Biochemist: The target is a LysR family transcriptional regulator from Bacillota, possibly just one domain of it, and the binder is an antibody Fv.

Target sequence: MDTRDLRCFRLVYEEGSINKAAGELFITPQGLRRIIRKLEYEFQAVLFERTSTGTIPTEYGDYLYTHSRELLYHMENIK

Starting design: VH: QVQLVESGGGVVQPGRSLRLSCAASGFTFSNYDMHWIRQSPGKGLEWVAIIFRLGFLKYYADSVKGRFTISRDNSKNTLYLQMNSLRAEDTAVYYCAKLPNPGGGYPYVMGVWGQGTTVTVSS VL: DIQMTQSPSTLSTSVGDRVTITCRASQSIYYYLAWYQQKPGKAPKLLIYKASKLESGVPSRFSGSGSGTEFTLTISSLQPDDFATYYCQQSYLGATFGQGTKLEIK

Computed backbone of the complex, before any changes:
């Protein structure tokens, strides 16, 4: 898991759509799903639910979204 | 139409408690994260607290941690703020607000605001 | 805390003018910036979020730009209804508001 994976997760959260987020990242939707699944394995938690209208975060997704801000902030300050 | 109506404000002495309510209508309340924000002449706009849609995750501004508790009752479409150990610097107009979008999106963006309720803490 | 500083504090201007208000963050907030309009006696109204995304129902004369630490709100041709106080707000680490910019009739 690295900061790129967290940024990908955050964009899926913000857009509510794997397809939209993948488009903004200039990667395939399949590639983005793989990144999300990798994070889910690393955290041992389901981060998103598929619905008829899009992708909605679970409570674990909400937790990761809020706390990944602090992680990304600290990594930025190391540079 | 989306409506948020705050109530429960008033004039109280330092050290006392108040409970604010925010009645919501015109949207599916249980799908939205909710905020309290306050505004005073001295400090301007100040974020107070967030509660996420499921009611489990809550976060507070440092100035109110340990004294204020945010809560929600999704069956009543109501958001609450329990304010204990009130201080003069808590004097403000208190607003509730909902996010622009249901679940996900930008949880720290305040989409629709209520009209506010005034809390005055003075001796 | 991430501090947000707006400039100018007050701007005197005329209907039809192009108006620019600046907001600076004390550290990078990427694109996590919102703008609000507030009229006396009223609650704030969301204008822009994600630095440049216009909220539904907001007139297209409002636009936002910037990223990182420097952001601007632009009103391309000021209307009488636009005289108000404007606030920026970072939404990256919690929520912190700027002190406001009051837009007045010249």
């Amino acid at each position: 898991m690295d900061t790129r994976d967290l940024r990908c997760f955050r964009l899926v959260y913000e857009e509510g759509s794997i397809n939209k987020a993948a488009g903004e990242l200039f990667i395939t939707p399949q590639g983005l799903r793989r990144i999300i699944r990798k994070l889910e394995y690393e955290f041992q938690a389901v981060l998103f639910e598929r619905t008829s209208t899009g992708t909605i975060p679970t409570e674990y997704g909400d937790y990761l979204y809020t706390h990944s801000r602090e992680l990304l902030y600290h990594m930025e300050n190391i540079k | 139409q989306v409506q948020l109506v705050e109530s429960g404000g008033g004039v109280v002495q330092p050290g006392r408690s108040l409970r604010l309510s925010c009645a919501a209508s015109g949207f599916t309340f249980s799908n939205y994260d909710m905020h309290w924000i306050r505004q005073s002449p001295g400090k301007g706009l100040e974020w107070v607290a967030i509660i996420f849609r499921l009611g489990f995750l809550k976060y507070y501004a440092d100035s109110v941690k340990g004294r204020f508790t945010i809560s929600r009752d999704n069956s009543k479409n109501t958001l609450y703020l329990q304010m204990n150990s009130l201080r003069a610097e808590d004097t403000a107009v208190y607003y509730c607000a909902k996010l622009p979008n249901p679940g996900g999106g930008y949880p720290y963006v305040m989409g629709v605001w209520g009209q506010g309720t005034t809390v005055t803490v003075s001796s | 805390d991430i501090q947000m500083t707006q400039s100018p504090s007050t701007l005197s201007t005329s209907v039809g003018d192009r108006v620019t208000i600046t907001c600076r963050a004390s550290q990078s907030i990427y694109y996590y910036l919102a703008w609000y309009q507030q009229k006396p006696g009223k609650a704030p109204k969301l204008l822009i979020y994600k630095a440049s995304k216009l909220e539904s129902g907001v007139p297209s004369r409002f636009s936002g730009s910037g990223s990182g630490t420097e952001f601007t709100l632009t009103i391309s041709s000021l209307q009488p209804d636009d005289f108000a106080t404007y606030y920026c707000q970072q939404s990256y680490l919690g929520a912190t508001f700027g002190q406001g910019t009051k837009l007045e009739i010249k």

Where does the antibody sit?

Structural biologist: On a mostly helical surface that includes target Tyr13, Glu14, Glu15 and the stretch from Asp62 to Arg69, with Pro57 on a nearby strand. All structures and binding outcomes here are predictions, unsupported by experiment. Numbering runs sequentially along each chain; antibody residues are marked heavy or light, and the rest are the target's.

Biochemist: What does light Tyr30 to His do?

Structural biologist: This CDR-L1 tyrosine hydrogen-bonds to target Glu76. The design scores about level with the start and is not kept. Histidine makes the same bond, which may explain the tie.

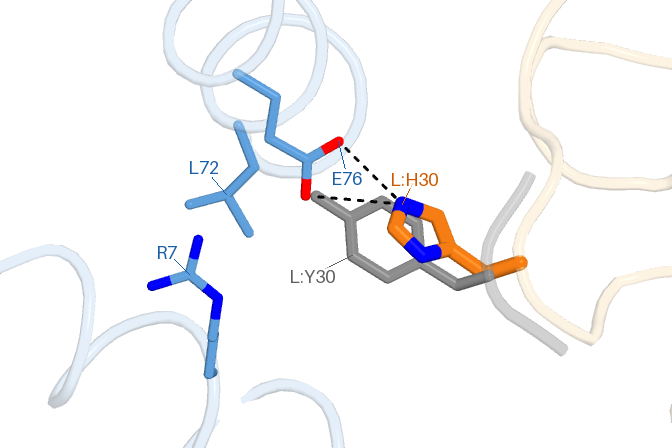
Light Tyr30 to His near target Arg7, Leu72 and Glu76, with the old side chain gray, the new one orange and target residues blue. Only one of the repeated predictions is pictured each time, with dashes for its possible hydrogen bonds; the text counts only contacts that most of the models share.

Biochemist: And light Tyr32 to Lys with light Tyr92 to Phe?

Structural biologist: Light Tyr32 hydrogen-bonds to Arg10 and Glu14 and lies against the latter; light Tyr92, in CDR-L3, rests on Arg69 and makes a backbone hydrogen bond there. The pair is predicted to bind far worse than the start. No reliable pose emerges, and I cannot separate the two effects.

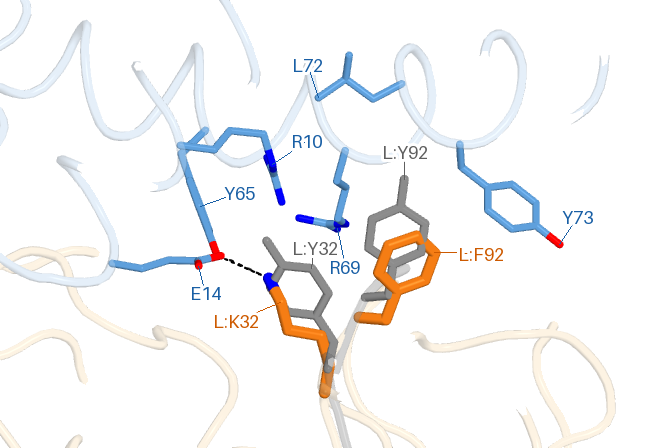
Light Tyr32 to Lys and light Tyr92 to Phe, with target Arg10, Glu14 and Arg69.

Biochemist: What about heavy Phe52 to Gln?

Structural biologist: That CDR-H2 ring leans on Asp62. The design scores far below the start. Its placement is uncertain, but a flexible amide probably cannot replace the ring's broad packing surface.

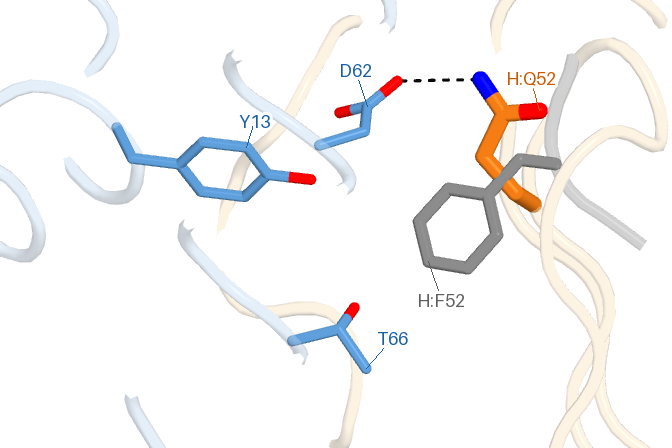
Heavy Phe52 to Gln beside target Tyr13, Asp62 and Thr66.

Biochemist: Suppose we combine heavy Gly105 to Lys and light Lys50 to Arg.

Structural biologist: The CDR-H3 glycine bonds backbone to backbone with Tyr13, and the CDR-L2 lysine forms salt bridges with Glu15 and Glu24. This is predicted to bind worse than the start. Yet those contacts survive, and heavy Lys105 adds a bridge to Asp62, a backbone bond to Glu14 and packing on Tyr13 and Pro57. The contacts don't explain the drop.

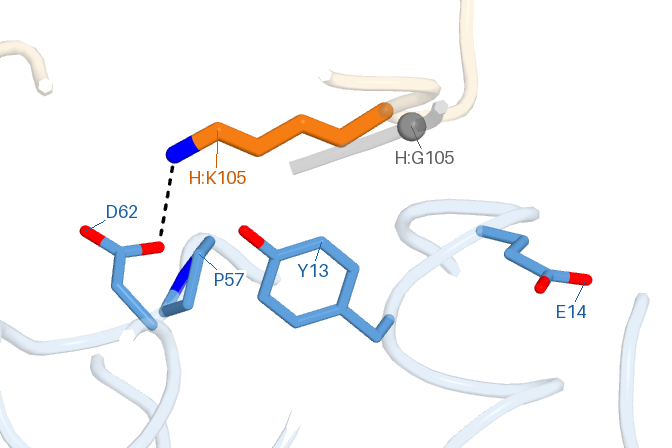
Heavy Gly105 to Lys among target Tyr13, Glu14, Pro57 and Asp62.

Biochemist: How do heavy Asp33 to Asn and light Tyr31 to Met fare together?

Structural biologist: The CDR-H1 aspartate has no stable target contact, while the tyrosine packs and hydrogen-bonds with Glu14. The design scores above the start, so both edits carry forward. Neither new residue holds a contact, but heavy Arg53 gains a salt bridge to Glu49 and packing on Ile56, and heavy Phe56 meets Glu59. Shedding negative charge may suit this acidic surface, though neither edit alone can be credited.

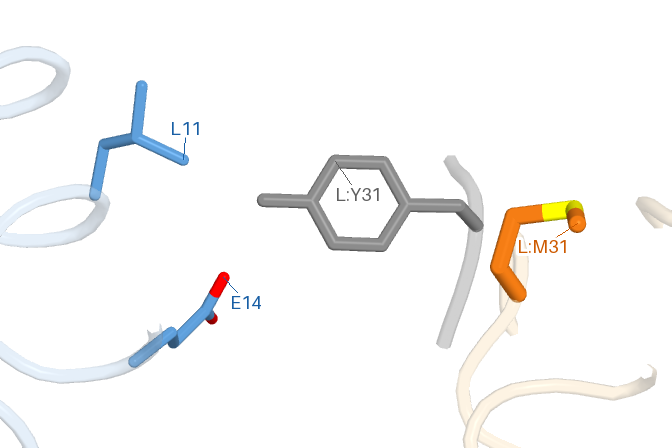
Light Tyr31 to Met near target Leu11 and Glu14.

Biochemist: From there, heavy Tyr108 to Trp with light Tyr30 to Arg?

Structural biologist: Heavy Tyr108 has no lasting contact, and light Tyr30 now only grazes Glu76. Predicted binding is about the same as for the best design so far, so neither edit stays. The tryptophan just brushes Thr66 and the arginine finds no steady partner, so little seems gained or lost.

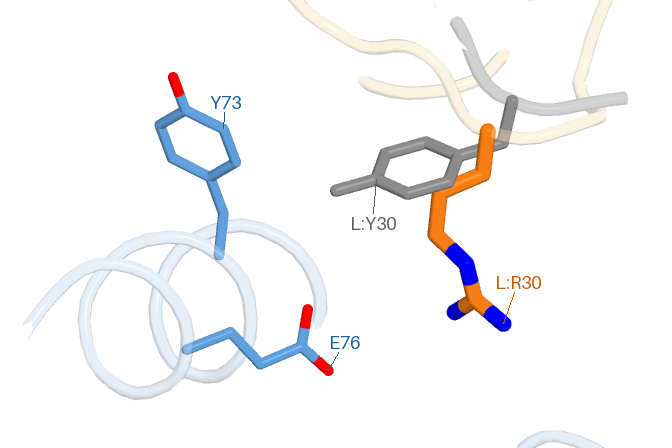
Light Tyr30 to Arg with target Tyr73 and Glu76.

Biochemist: What happens with heavy Arg53 to Trp?

Structural biologist: Besides engaging Glu49 and Ile56, this CDR-H2 arginine hydrogen-bonds to the Pro57 backbone. The edit scores far below the best design so far, with no dependable pose. A rigid, uncharged ring presumably cannot reproduce arginine's polar reach.

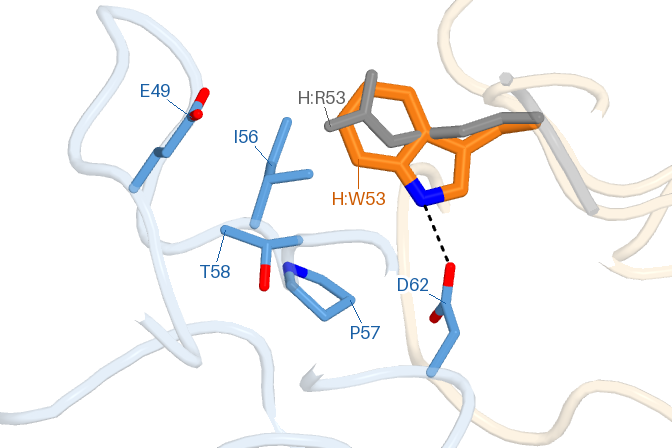
Heavy Arg53 to Trp near target Glu49, Ile56 and Pro57.

Biochemist: And heavy Leu54 to Pro plus light Tyr32 to Trp?

Structural biologist: The leucine skims Glu59; the tyrosine packs and hydrogen-bonds with Glu14. This design is predicted to bind far worse and cannot be placed with confidence. Proline might distort CDR-H2, or tryptophan might fit poorly where the tyrosine hydroxyl bonded.

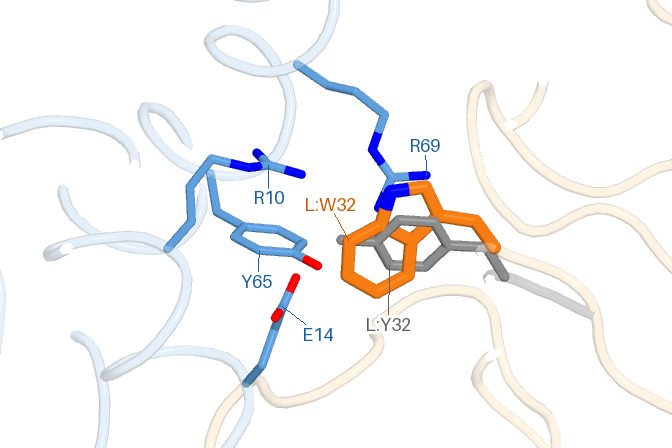
Light Tyr32 to Trp among target Arg10, Glu14, Tyr65 and Arg69.

Biochemist: How about heavy Phe52 to Val?

Structural biologist: This replaces the ring on Asp62 with a small, branched hydrophobe. It scores far below the best design so far and yields no trustworthy pose. Hydrophobicity alone seems insufficient here.

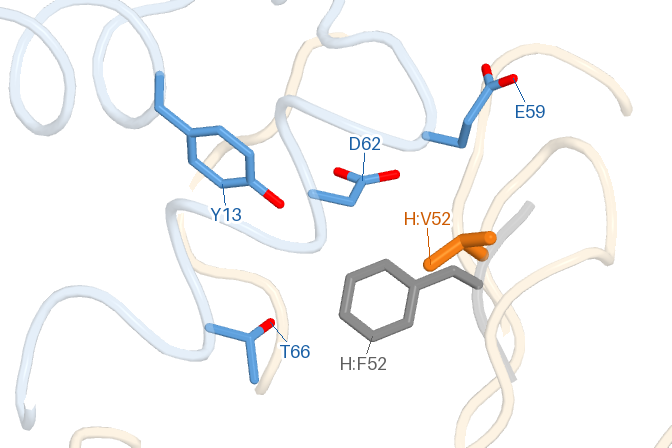
Heavy Phe52 to Val with target Tyr13, Glu59, Asp62 and Thr66.

Biochemist: What of heavy Arg53 to His with heavy Pro107 to Glu?

Structural biologist: The arginine contacts Glu49, Ile56 and Pro57, and the CDR-H3 proline nestles against Tyr13 and Tyr65. The combination is predicted to bind far worse. Histidine keeps Pro57 and bonds to Asp62, but loses Glu49 and Ile56. Glutamate keeps Tyr65 and gains Thr66 and Arg69, but loses Tyr13. Heavy Leu57 also leaves Tyr63, and heavy Tyr59 loses its bond to His67. The new polar contacts apparently cannot repay those losses.

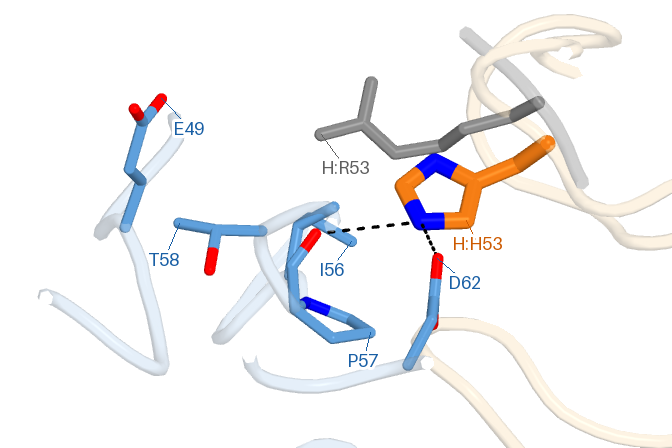
Heavy Arg53 to His near target Glu49, Ile56, Pro57 and Asp62.

Biochemist: And light Tyr92 to Asp?

Structural biologist: The tyrosine meets Arg69 through packing and a backbone hydrogen bond. The edit is predicted to bind better and joins the best design so far. Aspartate still lies against Arg69 and now forms a salt bridge with it, the likely source of the gain. Light Tyr30 also settles on Arg69, while Thr66 gains packing from heavy Phe52 and a hydrogen bond from heavy Tyr59.

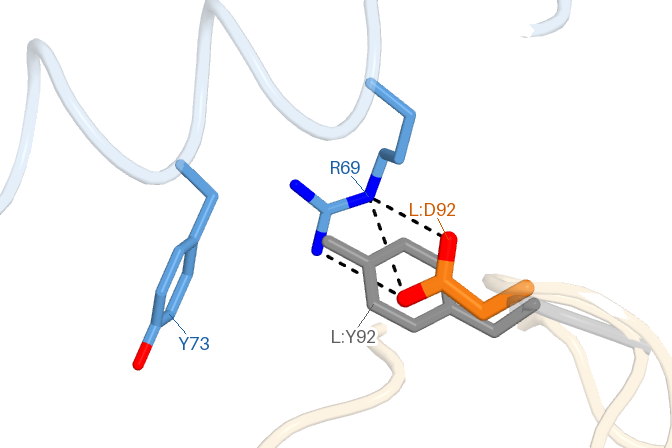
Light Tyr92 to Asp beside target Arg69 and Tyr73.

Biochemist: What does light Tyr30 to Gln do on that background?

Structural biologist: The tyrosine here rests on Arg69 and bonds to Glu76. The design scores about the same and is set aside. Glutamine hardly reaches Arg69, suggesting that the tyrosine's contacts contribute little.

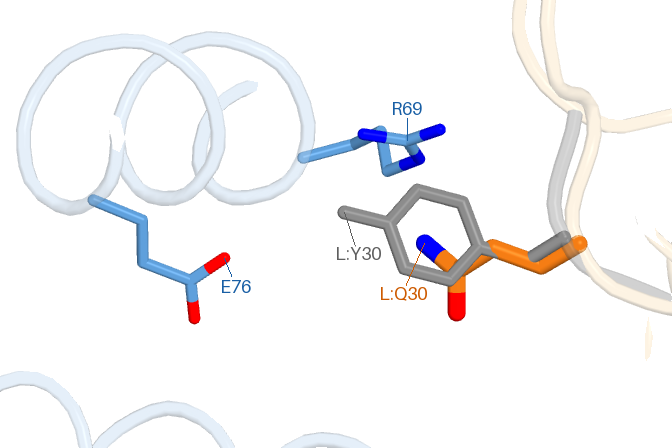
Light Tyr30 to Gln with target Arg69 and Glu76.

Biochemist: And heavy Leu99 to Ala?

Structural biologist: This CDR-H3 leucine makes no steady contact with the target. The design scores above the best so far, and the edit is kept. Alanine makes none either, so contacts offer no explanation; a smaller side chain might let the loop settle differently.

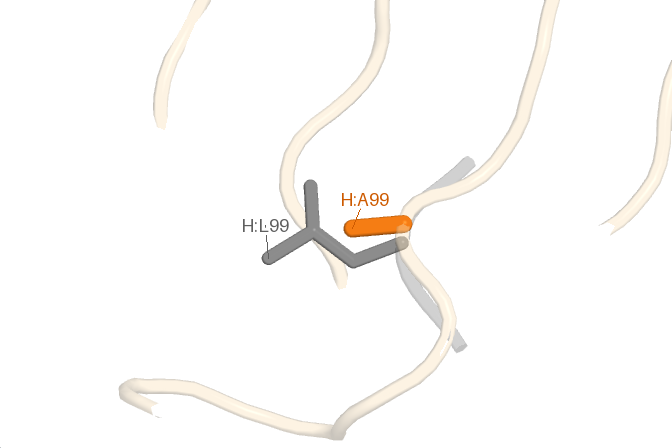
Heavy Leu99 to Ala, with no target residue close enough to draw.

Biochemist: How does heavy Phe52 to Ser fare?

Structural biologist: The ring now covers both Asp62 and Thr66. With serine, the design is predicted to bind far worse. Serine merely grazes Glu59, and the bonds from heavy Tyr59 to Thr66 and light Tyr32 to Arg10 disappear. Heavy Arg53 gains a bridge to Asp62, but that seems a poor trade for the ring's packing.

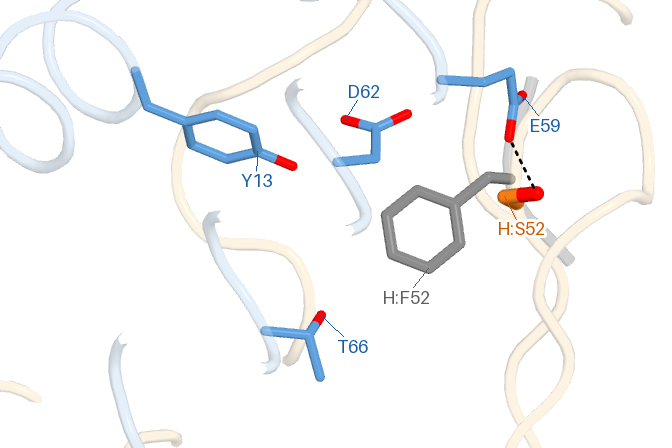
Heavy Phe52 to Ser among target Tyr13, Glu59, Asp62 and Thr66.

Biochemist: What about light Leu93 to Asn?

Structural biologist: This CDR-L3 leucine sits against Arg69. The design roughly ties with the best so far, which stands. Asparagine has no stable contact, so that packing looks dispensable.

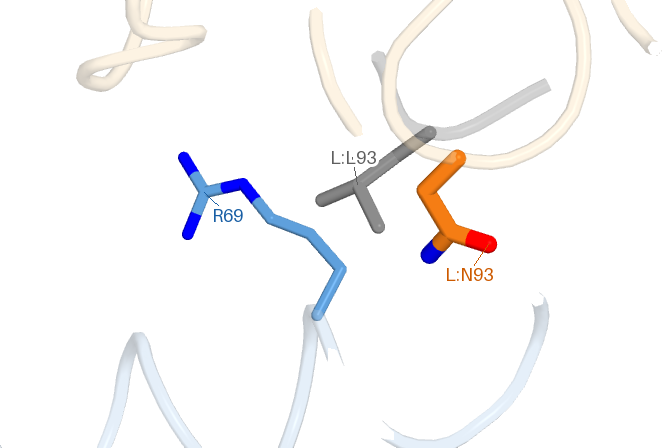
Light Leu93 to Asn near target Arg69.

Biochemist: And heavy Asn101 to Ser?

Structural biologist: The asparagine, in CDR-H3, has no consistent target partner. Predicted binding is essentially unchanged, and the edit is dropped. Serine finds no partner either, which probably explains it.

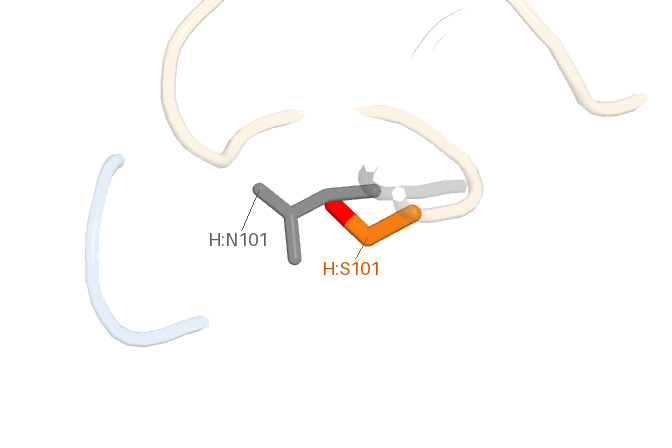
Heavy Asn101 to Ser, with no target residue near enough to show.

Biochemist: What if heavy Asn101 to Ser comes with light Met31 to Tyr?

Structural biologist: Neither old residue steadily touches the target. The pair scores about level with the best design so far and is not adopted. The restored tyrosine bonds to Glu14 again, while light Tyr30 loses its bond to Glu76. Since the serine alone is neutral, light position 31 seems to accept either residue.

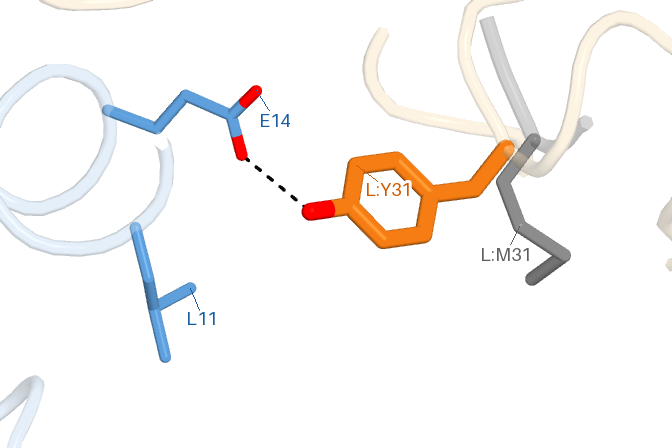
Light Met31 to Tyr beside target Leu11 and Glu14.

Biochemist: And heavy Phe52 to Lys?

Structural biologist: The phenylalanine packs against Asp62 and Thr66. The design scores below the best so far. Lysine stays on Asp62 and hydrogen-bonds to Tyr13, but the Thr66 packing goes, as do contacts from heavy Tyr59, light Tyr32 and light Leu93. Its long side chain may partly stand in for the ring, as glutamine, valine and serine apparently cannot.

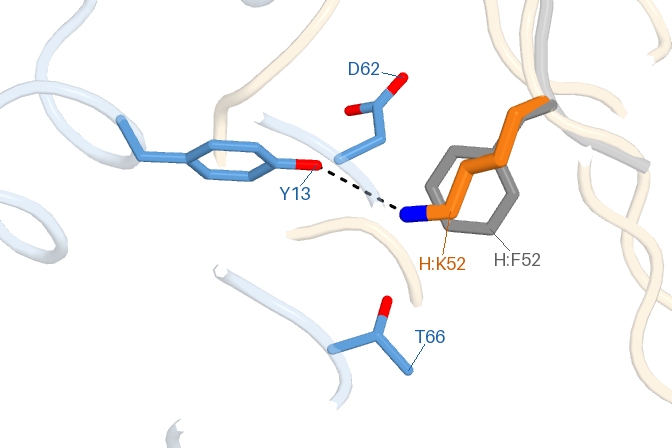
Heavy Phe52 to Lys with target Tyr13, Asp62 and Thr66.

Biochemist: Which design is best overall?

Structural biologist: The one carrying heavy Asp33 to Asn, heavy Leu99 to Ala, light Tyr31 to Met and light Tyr92 to Asp. It is predicted to bind far better than the start, with a confidently modelled interface.

Final design: VH: QVQLVESGGGVVQPGRSLRLSCAASGFTFSNYNMHWIRQSPGKGLEWVAIIFRLGFLKYYADSVKGRFTISRDNSKNTLYLQMNSLRAEDTAVYYCAKAPNPGGGYPYVMGVWGQGTTVTVSS VL: DIQMTQSPSTLSTSVGDRVTITCRASQSIYMYLAWYQQKPGKAPKLLIYKASKLESGVPSRFSGSGSGTEFTLTISSLQPDDFATYYCQQSDLGATFGQGTKLEIK

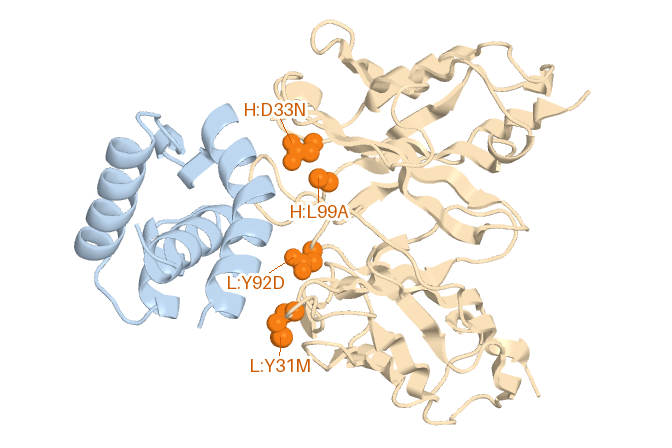
The whole final complex, with the target pale blue, the binder pale orange and side chains that differ from the start as orange spheres.

Biochemist: So what does this target want from a binder?

Structural biologist: The predictions favor phenylalanine at heavy 52 lying across Asp62 and Thr66, arginine at heavy 53 reaching the Pro57 backbone, and an acidic residue at light 92 pairing with Arg69. Heavy Leu57 and heavy Tyr59 extend the grip along the target helix. Around Tyr13, Glu14 and Glu15, the favored design keeps heavy Gly105, heavy Tyr106, heavy Pro107, light Tyr32 and light Lys50, though none is tested alone.

Away from direct contact, the predictions prefer a small alanine at heavy 99, and perhaps a neutral residue at heavy 33. Light 30, 31 and 93 and heavy 101 appear tolerant. The predictions argue against replacing the heavy 52 ring or the heavy 53 arginine, and against assuming that extra salt bridges will help, since designs can gain them and still score lower.